The target is a four helix bundle protein from the Bacteroidota/Chlorobiota group: MHKVENLKIWTKSIALTKAVYLLIASLPKDEKFGLTSQIKRSAVSIPSNIAEGAGRNSNKEFKHFLSIANGSNYELHTQLLLLIELNLIHEEKVQPIIEQCIEIQKMNYVFQQKL

The starting binder is an antibody Fv: VH: EVQLVESGGGLVQPGGSLRLSCAASGFDLGSHKMNWVRQAPGKGLEWVGEIKSRLRGGTTHYAESVKGRFTISRDDSKNSLYLQMNSLKTEDTAVYYCARLPRVEIDENGEFYGVSPWGQGTTVTVSS VL: DIVMTQTPLSLSVTPGQPASISCKSSQSLVSPGDYIALNWVLQKPGQSPQRLIYEASKRASGVPDRFSGSGSGTDFTLKISRVEAEDVGVYYCMQNYDLYTFGQGTKLEIK

This is the structural model for those sequences.
């Protein structure tokens, strides 16, 4: 088993999730039913699956949950692009979070190759 | 650390062409929006153009003063940004910077902070 | 094109005294998500530009708290509460609402 607090991808995913919640807090309270909810779910799923994989007994299981975490990362990435395309949040506010998604995607892939 | 290094400046006659290069290190250039900014001798900063990230389609936009004459491109294999300058005019004389223009980054605690890396610049002189 | 107009274009200040620079945009810089697309950039002598303020009032990392920005809409102000010798240079406002435009710059000098 791996200690999640020592995993950079987990630590960065926690920071990413916080940044996502802060970003979407600026949306109107009568806002987008499905999109806001989906963004929250996707963001939380990233560190959650990394942690679940780290708690498993084998590197094969860990890789499986890391793969799920990256799937959620790509989903979040797409949903963040929708915020820009729908003109809900200015791209300069969203783009840094998208770049963190990409960084975590790459780090996750590299980490999986080492298992 | 993030670094941007411009090259390719020099002396050129009006109507000539020149290609500037910007080599990036410490980050994947294609994952970011990138910009060219210039500064004529004794003058202020002027935005020249942008190229959007790979995932934003790599779309380019230009200042009106250079539209149709300048082209921004990127080579991901070399992690490099380019500015192709054609039909050069004397008013194009400037120091040219490549930059990730003002943006917000996310720190280890998930809080936003500002970052704006610029290169050191390369000088283009257009004179007859 | 969004035009950015700075005043004054030159400012000479005794060390320890305050300084104030105004920037006006030709249209509102308030954008989706209540994002204020106004930035302040400093170019010290012989150096590349560096960011001071983003979103009109937020200090960039490492910027001393004697720098403050204010304003919304079309009227913006950069203030230095107590000018130091290291603050000399040219200050630019810049909009990132639609593409990018710089103000003309304000040269700050020490008396």
């Amino acid at each position: 088993m791996h200690k999640v607090e020592n995993l950079k991808i987990w630590t960065k995913s926690i920071a990413l999730t916080k940044a996502v919640y802060l970003l979407i807090a600026s949306l109107p309270k009568d806002e987008k039913f499905g999109l806001t909810s989906q963004i929250k779910r996707s963001a939380v799923s990233i560190p959650s699956n990394i942690a679940e994989g780290a708690g498993r007994n084998s590197n094969k299981e860990f890789k499986h949950f890391l793969s799920i975490a990256n799937g959620s990362n790509y989903e979040l990435h797409t949903q963040l692009l929708l915020l820009i395309e729908l003109n809900l949040i200015h791209e300069e506010k969203v783009q840094p979070i998208i770049e963190q998604c990409i960084e975590i995607q790459k780090m996750n892939y590299v980490f999986q190759q080492k298992l | 650390e993030v670094q941007l290094v411009e090259s390719g400046g020099g002396l050129v006659q009006p109507g000539g062409s020149l290609r500037l290069s910007c080599a990036a290190s410490g980050f994947d250039l294609g994952s970011h929006k990138m910009n060219w900014v210039r500064q004529a001798p004794g003058k202020g900063l002027e935005w020249v153009g942008e190229i959007k990230s790979r995932l934003r389609g790599g779309t380019t936009h230009y200042a009106e003063s250079v539209k149709g004459r300048f082209t921004i491109s990127r080579d991901d294999s070399k992690n490099s940004l380019y500015l192709q300058m054609n039909s050069l005019k004397t008013e194009d004389t400037a120091v040219y910077y490549c930059a990730r223009l003002p943006r917000v980054e996310i720190d280890e605690n998930g809080e936003f902070y500002g970052v704006s890396p610029w290169g050191q610049g390369t000088t283009v002189t257009v004179s007859s | 094109d969004i035009v950015m107009t700075q005043t004054p274009l030159s400012l000479s200040v005794t060390p320890g005294q305050p300084a104030s620079i105004s920037c006006k945009s030709s249209q509102s810089l308030v954008s989706p998500g209540d994002y204020i697309a106004l930035n302040w950039v400093l170019q010290k002598p012989g150096q590349s530009p560096q960011r001071l303020i983003y979103e009109a009032s937020k200090r960039a990392s490492g910027v001393p708290d004697r720098f403050s920005g204010s304003g919304s809409g079309t009227d913006f102000t950069l203030k230095i509460s107590r000018v130091e010798a290291e603050d000399v240079g040219v200050y630019y406002c810049m909009q990132n609402y639609d593409l990018y435009t710089f103000g003309q710059g304000t040269k700050l000098e020490i008396k």

The site combines hydrophobic helix residues (A19, I97, I102), acidic ones (E91, E92, E99), several lysines and a loop running from N87 to H90. Binder residues are marked VH or VL, and unmarked residues are the target's. Numbering is sequential along each chain. All structures and binding effects here come from computation, not measurement.

Problem: How should VH H32Y rank against the starting design?

Solution: About level in predicted binding, so the start remains the incumbent. Tyrosine in CDR-H1 still rests against E99 but loses histidine's hydrogen bond. The VH D28 salt bridge to K106 also goes, at no evident cost.

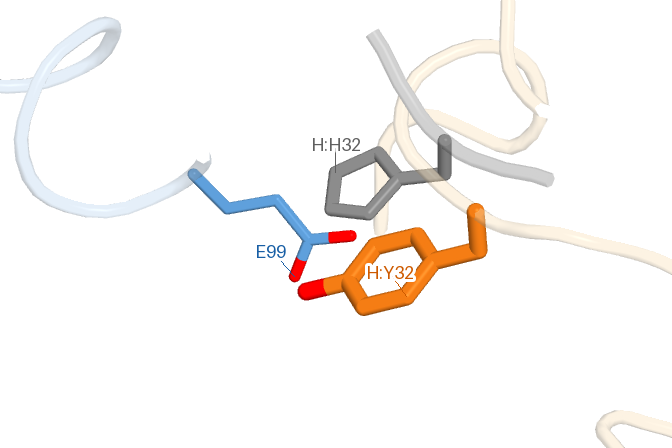
VH H32Y beside E99, with the old side chain gray, the new one orange and target residues blue. Dashes in these pictures mark polar contacts in a single prediction; a bond that most other predictions lack is treated as absent in the text.

Problem: Does binding go down after VH V104I + I106H?

Solution: Yes, it is predicted to fall, and the incumbent stays. In CDR-H3, VH V104 grazes P96, while VH I106 nestles against A19, I97 and Q100. The mutant cannot be placed reliably. Polar histidine may suit that largely hydrophobic patch poorly, though the mutations are not separated.

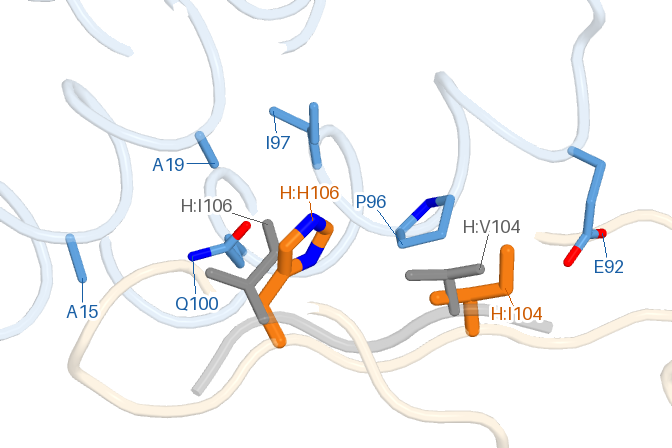
VH V104I + I106H near A19, P96, I97 and Q100.

Problem: Does VH V104A + F112M tend to improve or spoil binding?

Solution: It seems to do neither in the model, and the pair is dropped. Alanine grazes P96 as valine does, while methionine trades the CDR-H3 ring's contacts with A19 and I97 for P96. One hydrophobic contact may substitute for another.

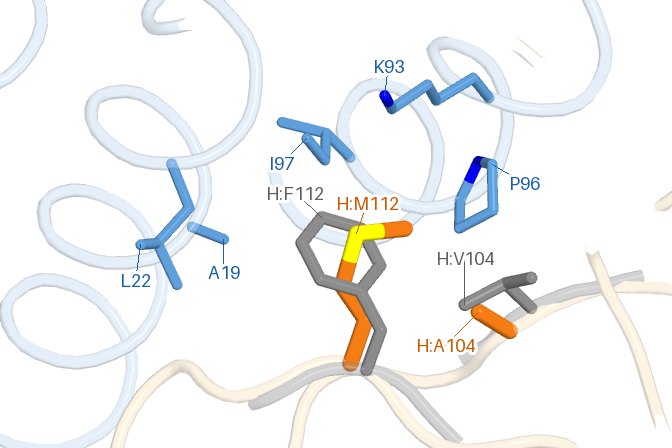
VH V104A + F112M near A19, P96 and I97.

Problem: Is VH D28Q likely to make the binder stickier?

Solution: No, predicted binding is about unchanged, so aspartate stays. Neutral glutamine gives up the CDR-H1 salt bridge to K106 and finds no lasting partner, suggesting that this bridge contributes little.

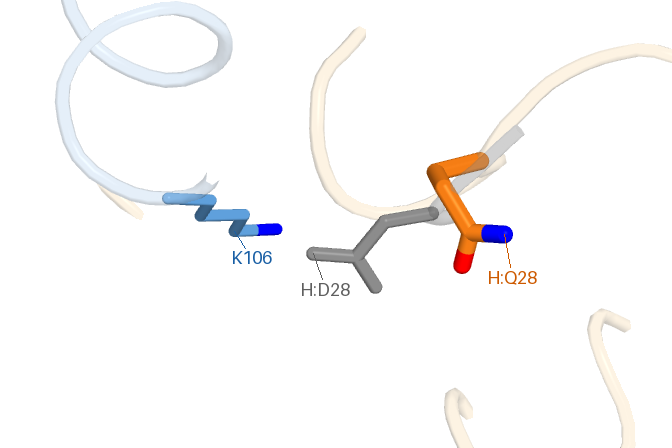
VH D28Q beside K106.

Problem: Where does VL S31A rank against the incumbent?

Solution: Above it in predicted binding, and this design becomes the incumbent. Serine and alanine both lie against H90 from CDR-L1, so the contacts do not explain the gain. Shedding a hydroxyl may make this spot easier to bury.

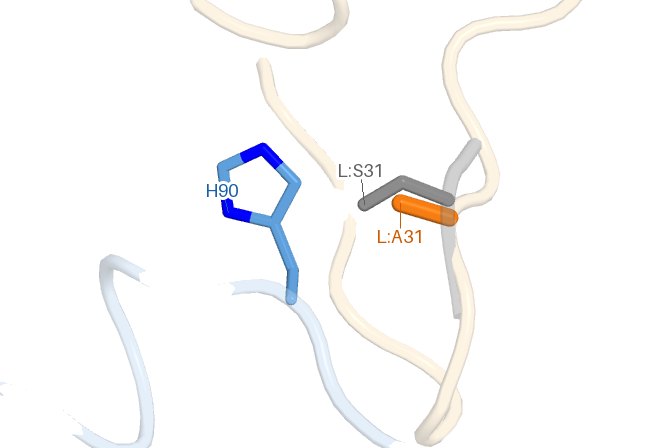
VL S31A beside H90.

Problem: Does binding weaken with VH S31D + L55F?

Solution: No, it is predicted to strengthen, and both mutations carry forward. Where serine only brushes the target, aspartate in CDR-H1 forms a salt bridge with K106, meets I102 and makes a backbone hydrogen bond to Q95. In CDR-H2, leucine touches H77 and I102, whereas the larger phenylalanine reaches hydrophobic L81, I98 and I102. Either mutation could supply the gain.

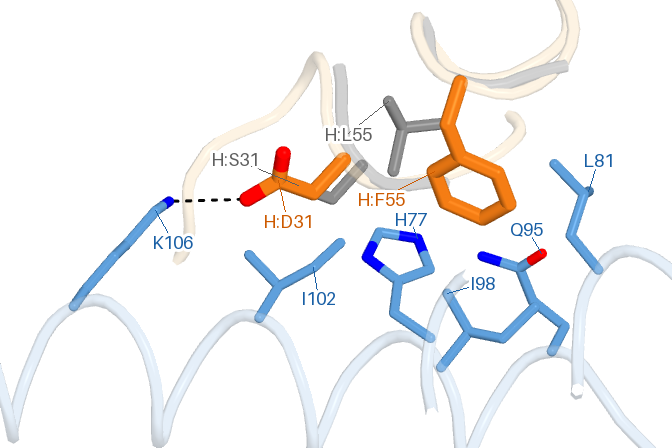
VH S31D + L55F among H77, L81, Q95, I98, I102 and K106.

Problem: Does VH V104L help or harm binding?

Solution: Neither, by the prediction, so valine stays. Both side chains sit against P96, though VL D34 loses its contact with S26. Tolerance of leucine and alanine here points toward VH I106H as the cause of the earlier drop.

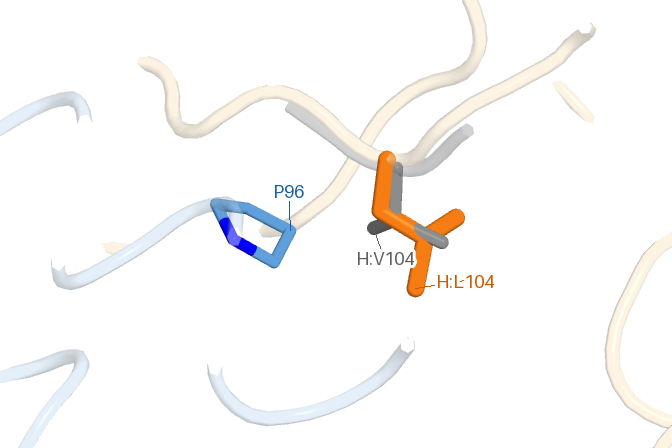
VH V104L beside P96.

Problem: Is VL Y35T likely to tighten the binder's grip?

Solution: No, a looser grip is expected, and tyrosine stays. Its ring in CDR-L1 spans H90, E92 and K93, whereas threonine reaches only H90. K93 gains a salt bridge with VL E55, but loses its hydrogen bond with VL G33 and lies near the like-charged VL K58. The ring's breadth appears to matter.

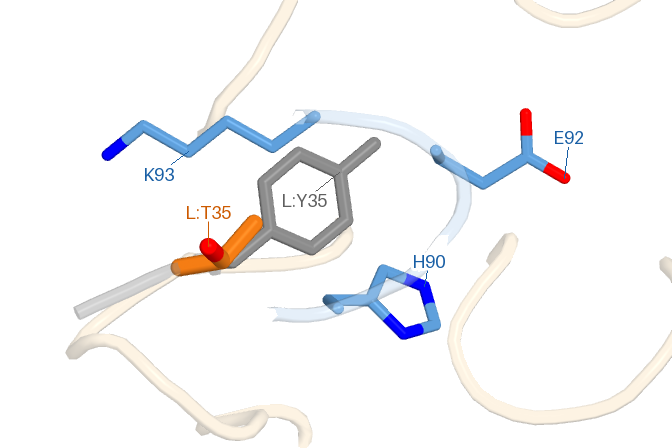
VL Y35T with H90, E92 and K93.

Problem: How does VL A31F + D34Y compare with the incumbent?

Solution: It ranks below in predicted binding and is set aside. Tyrosine touches S26 as aspartate does. Phenylalanine extends beyond H90 to N87 and I89, while VL P32 loses both of those contacts and its backbone hydrogen bond with H90. The added bulk may push CDR-L1 out of place.

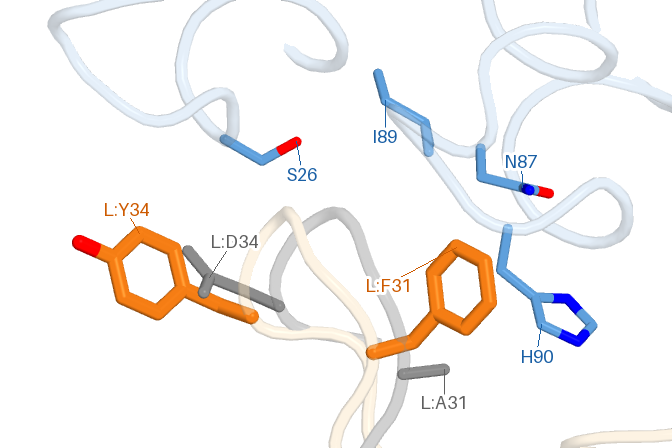
VL A31F + D34Y with S26, N87, I89 and H90.

Problem: Does binding drop after VH K52R + VL Y35S?

Solution: Yes, computed binding drops, and neither mutation is kept. Arginine preserves the CDR-H2 salt bridge to E91, although VH K33 loses its own. Serine merely skims H90 and K93, where tyrosine lies snugly. Given the threonine result, the missing ring is the likelier cause.

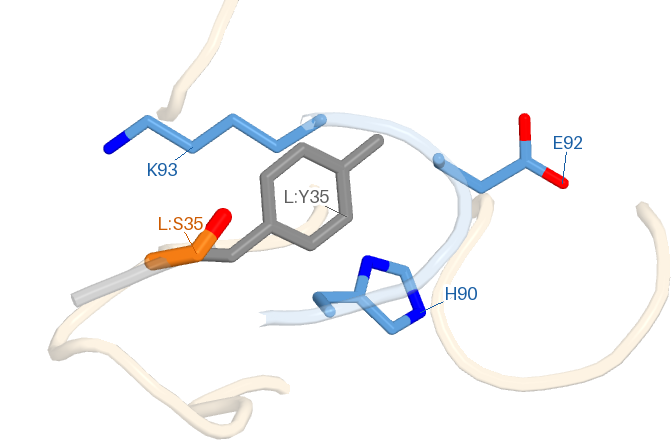
VL Y35S with H90, E92 and K93.

Problem: Does VL G33H tend to improve or spoil binding?

Solution: It tends to spoil it in the model, so glycine stays. Glycine's backbone hydrogen-bonds to S26 and K93. Histidine instead bonds to the backbone of S26 and L88 and presses against S26, L27, P28 and I89. VL P32 again loses its hold on N87, I89 and H90, which apparently outweighs the new contacts.

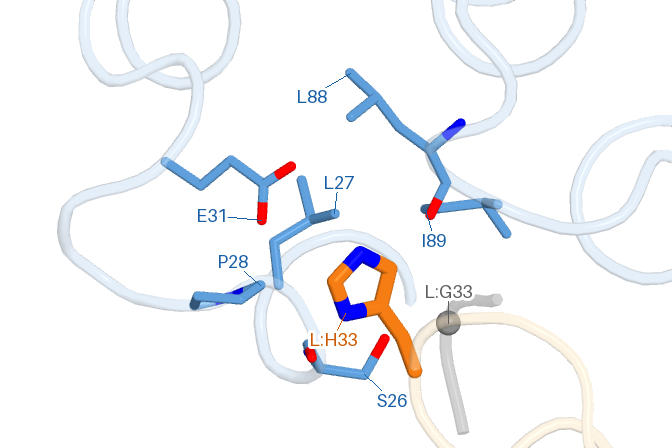
VL G33H among S26, L27, P28, L88 and I89.

Problem: Is VH D31A likely to make the binder stickier?

Solution: No, it is predicted to be less sticky, and aspartate remains. Alanine retains the backbone hydrogen bond to Q95 but loses the I102 contact and the K106 salt bridge. This suggests that the acidic side chain contributes in its own right.

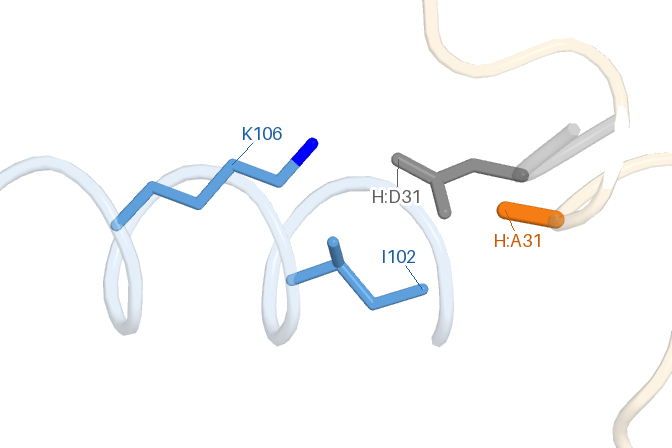
VH D31A with I102 and K106.

Problem: Where should VH R103A + VL L99G be ranked?

Solution: About level in predicted binding, so the incumbent stands. Alanine removes the CDR-H3 salt bridge to E99, while neither leucine nor glycine at the CDR-L3 position engages the target steadily. VH R56 gains contact with I84, and VL N96 loses its backbone hydrogen bond to H90. The bridge looks dispensable.

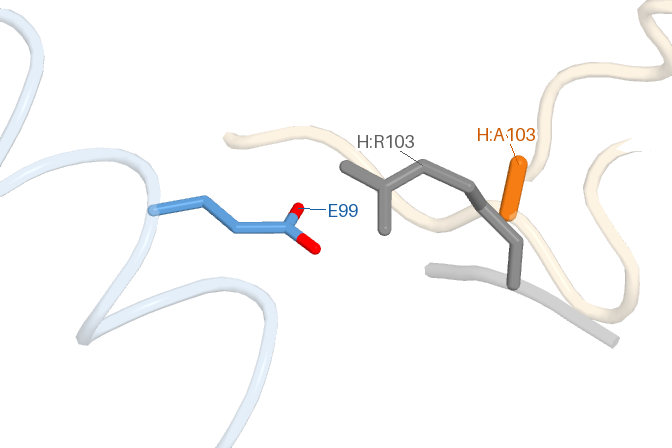
VH R103A beside E99.

Problem: Does binding go down with VH P102G?

Solution: No, predicted binding goes up, and this design becomes the incumbent. Proline leans on E92, which glycine hardly reaches, but VH I106 now meets A15 and VL N96 meets E92. The backbone hydrogen bond to K18 passes from VH N109 to VH E108, while the VH R103 salt bridge and VL N96 hydrogen bond disappear. Glycine's flexibility may let CDR-H3 settle more comfortably.

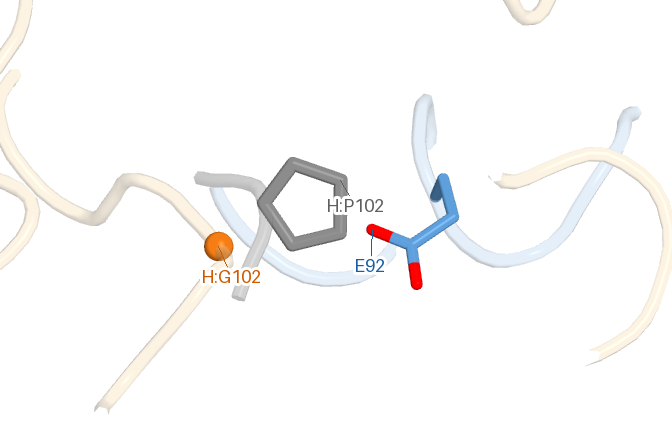
VH P102G beside E92, with the old binder laid onto the new pose.

Problem: Does VH H32R + G110L improve or spoil binding?

Solution: Seemingly neither, as modelled, and the pair is dropped. Arginine stays against E99, replacing a hydrogen bond with a salt bridge. Leucine in CDR-H3 loses glycine's glancing contacts around K18, and VH I106 leaves A15. Gains and losses may cancel.

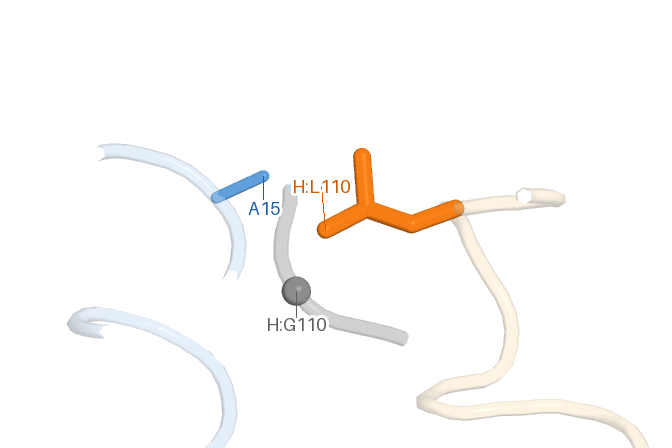
VH G110L near A15, with the old binder laid onto the new pose.

Problem: Is VH D107L likely to make the binder hold tighter?

Solution: No, the expected hold is about the same, and the incumbent stays. Either residue in CDR-H3 only skims A15, so leucine probably finds little surface to bury. A new contact between VL P32 and L88 brings no clear benefit.

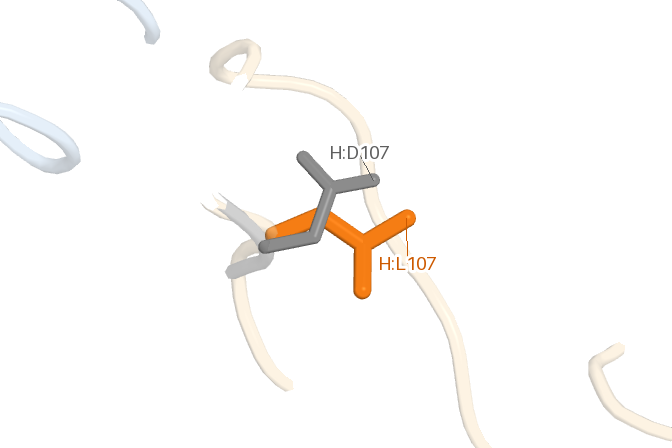
VH D107L, with no target residue close enough to draw.

The best design carries VH S31D + L55F + P102G and VL S31A, and ranks far above the start in predicted binding, with a confidently modelled interface: VH: EVQLVESGGGLVQPGGSLRLSCAASGFDLGDHKMNWVRQAPGKGLEWVGEIKSRFRGGTTHYAESVKGRFTISRDDSKNSLYLQMNSLKTEDTAVYYCARLGRVEIDENGEFYGVSPWGQGTTVTVSS VL: DIVMTQTPLSLSVTPGQPASISCKSSQSLVAPGDYIALNWVLQKPGQSPQRLIYEASKRASGVPDRFSGSGSGTDFTLKISRVEAEDVGVYYCMQNYDLYTFGQGTKLEIK

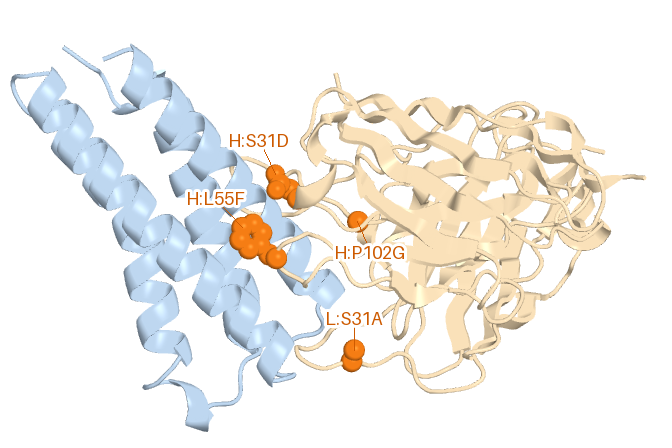
The whole final complex, with the target pale blue, the binder pale orange and side chains that differ from the start as orange spheres.

Around H90, the predictions favor a compact CDR-L1: small VL A31 and VL G33, VL P32 bonded backbone to backbone with H90, and the broad ring of VL Y35 across H90, E92 and K93. Along the helices, they favor acidic VH D31 facing K106 and flexible VH G102. The best design also sets hydrophobic VH F55 against H77 and I102, and VH I106 and VH F112 around I97. Basic VH K33, VH K52 and VH R56 meet the acidic patch at E91, though no design tests removing their charges.

The salt bridges from VH D28 and VH R103 seem optional, and extra hydrophobic bulk at VH 104 or VH 107 brings no predicted gain. The predictions argue against shrinking VL Y35, replacing VH D31 with alanine, crowding VL P32 with large neighbors and, less certainly, putting a polar residue at VH 106.